User: Which surface does this nanobody cover on its target, a DUF6285 domain-containing protein from Phenylobacterium?

Target sequence: MITHPRTEELVESVRLWIDEIRPTLDPRNAFLARVAANALATVHRELTHGPDAEADAVRLVSGLLDREGGHAELNSELCDRIRSGDFTVETPGLLAALAVMARNQLAIDQPNYKPEGSL

Starting nanobody: QVQLVESGGGLVQAGGSLTLSCVASGRTYIILAMGWFRQAPGKEREFVAAIRWSRGRTNYADSVKGRFTISRDDAKNTVYLQMNSLKPEETAVYYCAANVRGLNVTNPEEYVYWGQGTQVTVSS

Predicted starting complex, target first:
Amino acid sequence: MITHPRTEELVESVRLWIDEIRPTLDPRNAFLARVAANALATVHRELTHGPDAEADAVRLVSGLLDREGGHAELNSELCDRIRSGDFTVETPGLLAALAVMARNQLAIDQPNYKPEGSL
Amino acid sequence: QVQLVESGGGLVQAGGSLTLSCVASGRTYIILAMGWFRQAPGKEREFVAAIRWSRGRTNYADSVKGRFTISRDDAKNTVYLQMNSLKPEETAVYYCAANVRGLNVTNPEEYVYWGQGTQVTVSS
């Protein structure tokens, strides 16, 4: 049984420690610590949500294409079907799947983004 | 597009165990996570447990950690909630729900499809 913290847990622990000590630092180091903490927060989101977002994308695209495959292979075929016109905006489930995948990537990249007037 | 049917509810004594099941049918590939929620009379619906479909990652409400276990059977499109060491305050209608959006699996607003609910009554 593995008892070591997962990589994402280690990253989050360091980020929290940086935030804890930041008020004790001189202004230059406090600024650098904030930049470092923000970078670690992004890495933590990628580590924790990235694999889920990729797996979700694979499941959705696999269902649309009715075949199994890896993420890159499935995305390439999806793009080919859209480029050729086999898949269009009227293809059942296509727009919904694309919206879910886009929303999930946006949540990783820009967690506080709220599109104007879209709520 | 997706239908959810719960089963397994009933009457059980405090300290007892119960297993709930939820079968999904229809366009099940759009289901990215399955969750269990519960609602006691006069209370708001609250999150109990969730499992992501593709990677099996689980989340639990703090009040049930260590006593409840959520699992899934891909071949049957079924999710299970094993409830052990049940307490009288866990008397509620338990709802199965499907999350088709991928994130925020503990937030009921992210769940689009809901089952009819199954009553769980824990007597003291």

Expert: It covers a largely helical patch. CDR1 lies against target D56, R59, L60 and G63, CDR2 reaches from P51 to R59, and CDR3 meets R103 and N104. Numbering runs sequentially along each chain, without an antibody scheme. All structures and outcomes here are computed predictions, not assay results.

User: What does the substitution N107→D do in CDR3?

Expert: The predicted effect is neutral, so the starting design remains the current lead. Neither the amide nor the acid makes steady contact with the target.

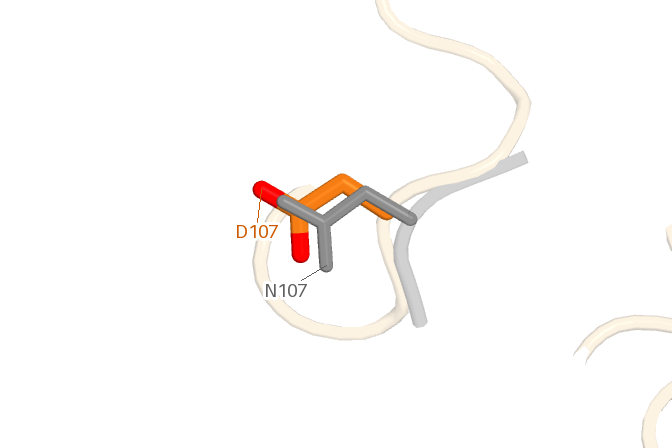
N107→D, with no target residue close enough to draw; close-ups show old side chains in gray, new ones in orange and target residues in blue. These views use one predicted model apiece and draw its polar contacts as dashes; some don't hold up in repeat predictions, and the text doesn't count them.

User: What about T28→W in CDR1?

Expert: It is predicted to destabilize the complex severely and is dropped. Binder T28 hydrogen-bonds through its backbone to target R59, whereas the variant has no reliable pose. The bulky indole may disturb the loop shape that presents this backbone.

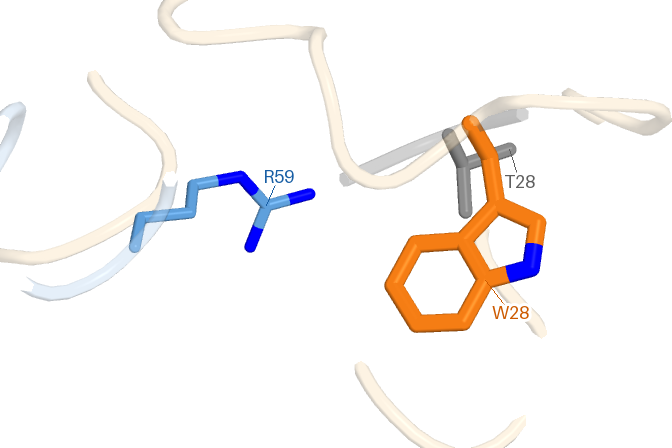
T28→W with target R59.

User: And L32→A, in the same loop?

Expert: The predicted effect is strongly negative, so leucine stays. Binder L32 rests against target D56 and L60, and the alanine variant cannot be placed confidently. A methyl group is probably too small to fill that space.

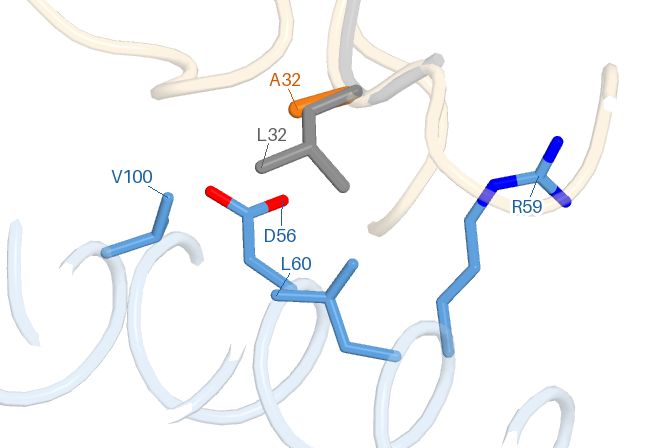
L32→A, laid onto the earlier design's pose, with target D56, R59, L60 and V100.

User: How does L103→G in CDR3 fare?

Expert: Predicted stability is about the same, and the current lead stands. The leucine lies against target N104, while glycine only grazes target R103. Binder L32 gains contact with target V100, which may offset the loss.

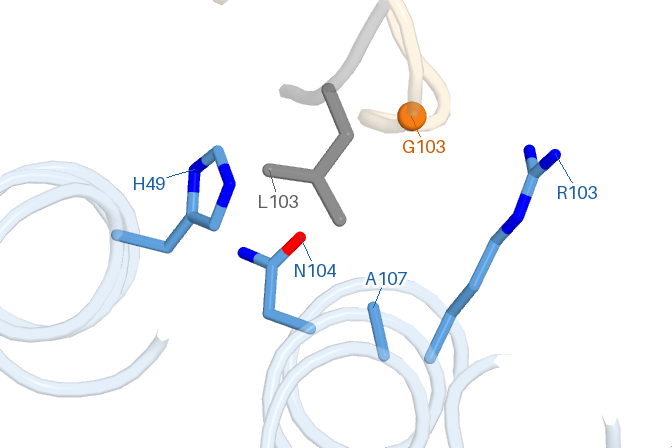
L103→G with target H49, R103, N104 and A107.

User: What happens with R55→L in CDR2?

Expert: The predicted effect is negligible, and arginine is kept. Binder R55 packs against target P51 and A55 and forms a salt bridge with D52, but sits near the like-charged R6. Leucine contacts P51, D52 and A55 without a charge, so losing the attraction and the repulsion may roughly cancel.

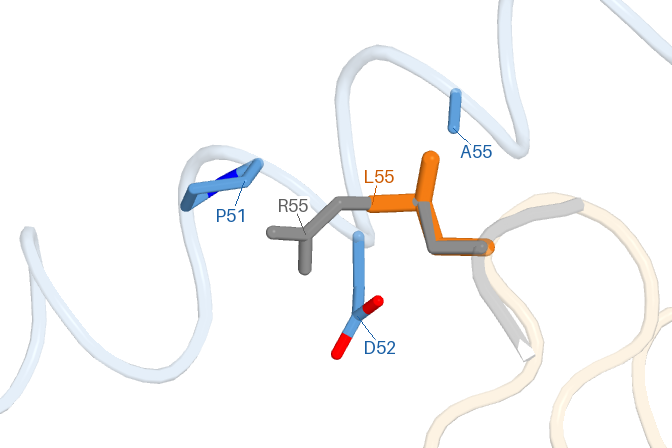
R55→L with target P51, D52 and A55.

User: Suppose I31→N, R57→G, G102→F and L103→I come together?

Expert: The set is predicted to destabilize the complex and is discarded. In the current lead, the binder's I31 backbone bonds to target R59, R57 pairs with D52, G102 brushes D56, and L103 touches N104. The variant gives no dependable pose, and no single substitution can be blamed.

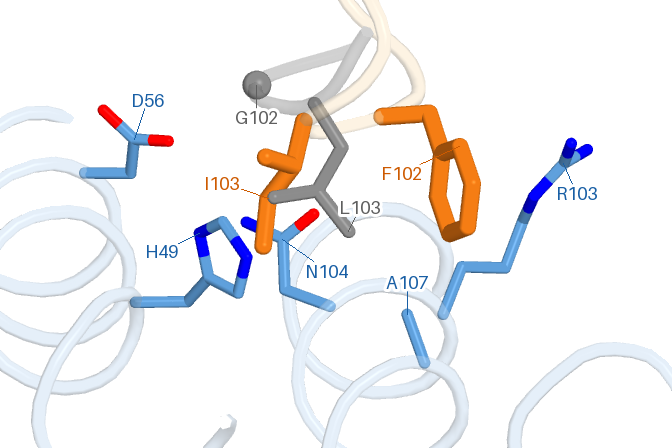
L103→I and G102→F with target H49, D56, R103, N104 and A107.

User: What does R57→N do by itself in CDR2?

Expert: The predicted effect is positive, and this variant becomes the current lead. The salt bridge to target D52 gives way to a hydrogen bond with the same residue. With binder R52 and R55 nearby, a neutral partner may ease the crowding of positive charge in this design.

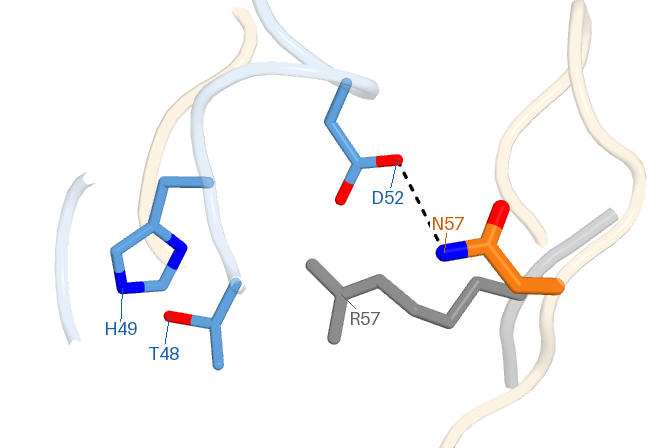
R57→N with target T48, H49 and D52.

User: And R101→I in CDR3?

Expert: No appreciable change is predicted, so it is not carried forward. Binder R101 makes backbone hydrogen bonds to target R103 and N104, while its charge sits close to that of R103. Isoleucine keeps the bond to R103 and packs against it, and binder L103 gains contact with target D52 and A53. Relief from repulsion may be balanced by the lost bond to N104.

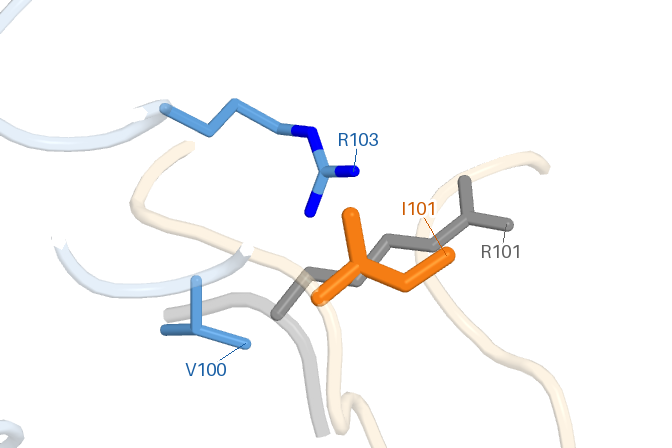
R101→I with target V100 and R103.

User: What about its neighbor, G102→N?

Expert: This is predicted to stabilize the complex and joins N57 in the current lead. Glycine skims target D56 and N104, and asparagine skims only N104. Elsewhere, binder L32 reaches target V100, while binder L103 meets D52 and forms a backbone hydrogen bond to target N104. The benefit may therefore come indirectly, from how the loops settle.

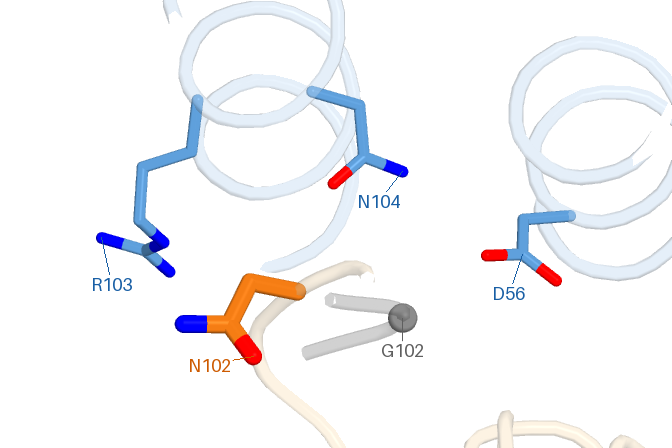
G102→N with target D56, R103 and N104.

User: How does the trial of I31→V, L32→N, S54→G and V100→I turn out?

Expert: Its predicted effect is strongly negative, and none is kept. Beforehand, the binder's I31 backbone bonds to target R59, L32 packs against D56, L60 and V100, S54 touches A55, and binder V100 grazes target V100. Afterward, the pose is uncertain. A polar residue at 32 is a plausible culprit, given the alanine result, but this trial does not isolate it.

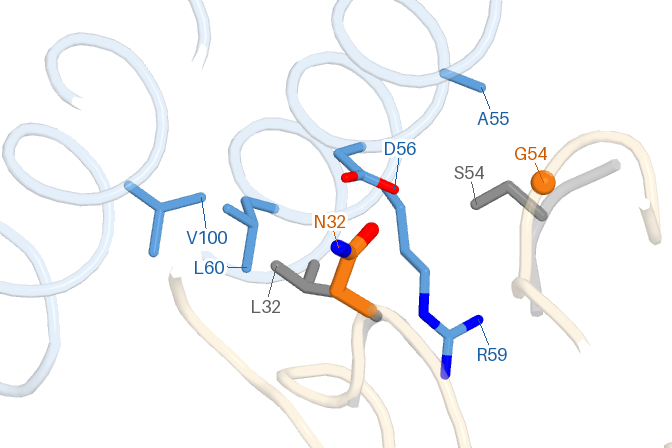
L32→N and S54→G, laid onto the earlier design's pose, with target A55, D56, R59, L60 and V100.

User: What about N57→R, N102→G, V105→T and N107→D together?

Expert: The combination is predicted to stabilize the complex and becomes the current lead, undoing both substitutions adopted earlier. Binder R57 replaces the hydrogen bond to target D52 with a salt bridge and also hydrogen-bonds to H49. G102 again brushes target D56 and N104. Positions 105 and 107 have no steady target contact before or after, so the contacts explain little, and no one substitution earns the credit.

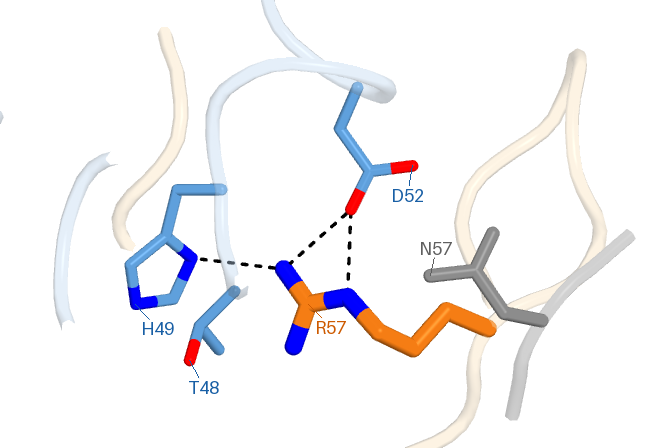
N57→R with target T48, H49 and D52.

User: What does L103→K do?

Expert: A large destabilization is predicted, so leucine remains. Binder L103 now nestles among target D52, A53, N104, I108 and L119, with a backbone hydrogen bond to N104. The lysine variant has no trustworthy pose. Glycine is tolerated in the starting design, where this position touches less, so the trouble may be forcing a charge into a partly hydrophobic pocket.

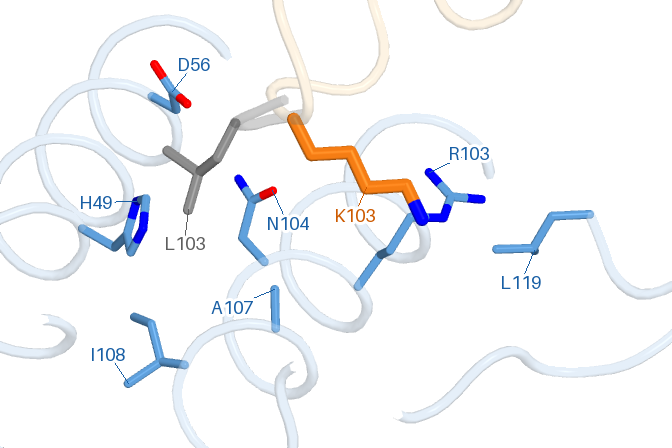
L103→K with target H49, D56, R103, N104, A107, I108 and L119.

User: And the binder's N104→T?

Expert: The predicted effect is sharply negative, and the current lead holds. This CDR3 asparagine lies against target G117 and hydrogen-bonds to the backbone of S118, in the C-terminal loop. With threonine, the pose is unresolved. Its shorter, branched side chain may be unable to make that bond.

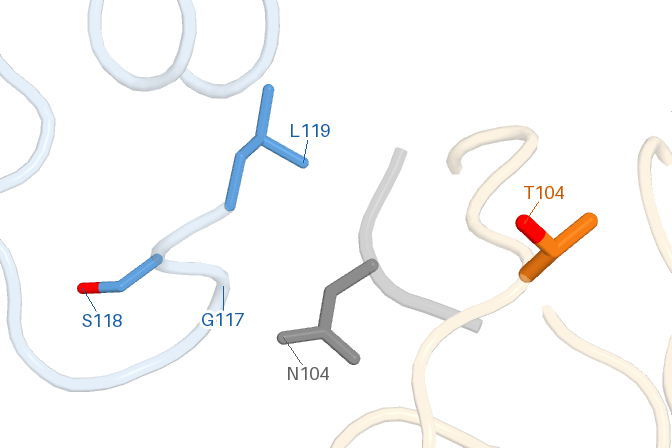
Binder N104→T, laid onto the earlier design's pose, with target G117, S118 and L119.

User: How does R52→K in CDR2 compare?

Expert: It is predicted to destabilize the complex greatly and is set aside. Lysine keeps the salt bridge to target D56 but loses arginine's packing against D52. Binder S54 gains a hydrogen bond to the backbone of target A55, yet binder L32 loses contact with target V100, R57 its bond to H49, and R101 its backbone bond to R103. Arginine's broad, flat guanidinium group may help seat the surrounding loops in a way charge alone cannot.

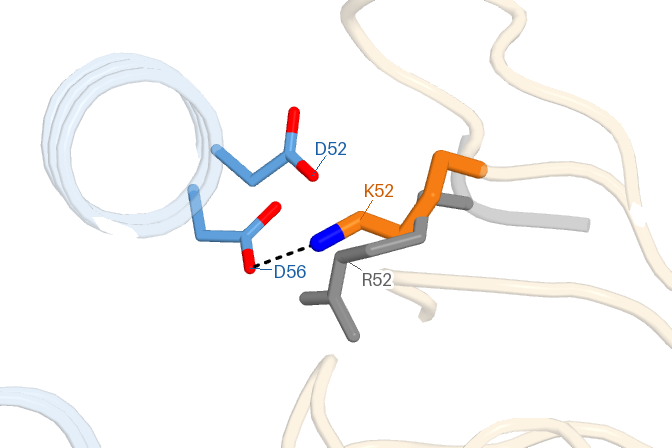
R52→K with target D52 and D56.

User: What about I30→S, I31→T, D107→N and P108→R?

Expert: The predicted effect is negative, and the current lead is unchanged. Binder I30 packs against target L60, which serine hardly reaches, and binder Y29 also loses L60. T31 preserves the backbone bond to target R59, while binder positions 107 and 108 stay without steady contact. Poorer cover of L60 may contribute, though these substitutions are not separated.

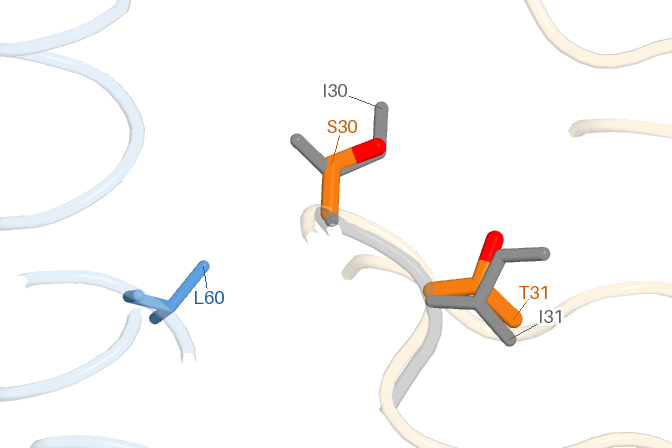
I31→T and I30→S with target L60.

User: Which design is best overall?

Expert: It is the one produced by N57→R, N102→G, V105→T and N107→D: QVQLVESGGGLVQAGGSLTLSCVASGRTYIILAMGWFRQAPGKEREFVAAIRWSRGRTNYADSVKGRFTISRDDAKNTVYLQMNSLKPEETAVYYCAANVRGLNTTDPEEYVYWGQGTQVTVSS

Its predicted binding is far better than the starting design's, with moderate confidence in the modelled interface. Only V105→T and N107→D distinguish the two. Neither residue steadily touches the target, so they may act through the shape of CDR3. N107→D alone is predicted to be neutral, and V105→T is never tried alone.

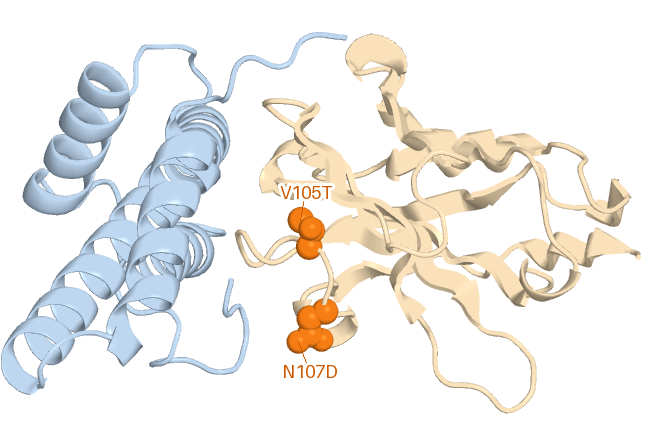
The final complex, with the target in pale blue, the binder in pale orange and side chains that differ from the start as orange spheres.

User: So what does this target want from a binder?

Expert: In CDR1, the predictions favor backbone hydrogen bonds from positions 28, 29 and 31 to target R59, with Y29, I30 and especially L32 providing hydrophobic cover for target L60. In CDR2, they favor arginine at 52 against the acidic D52 and D56. Position 57 suits arginine or asparagine bonding to target D52, depending on the rest of the design, while 55 accepts arginine or leucine.

In CDR3, the best model has leucine at 103 near target I108 and L119, asparagine at 104 bonding to the backbone of target S118, and E110 paired with target R103. The predictions argue against tryptophan at binder position 28, alanine at 32, lysine at 52 or 103, and threonine at 104.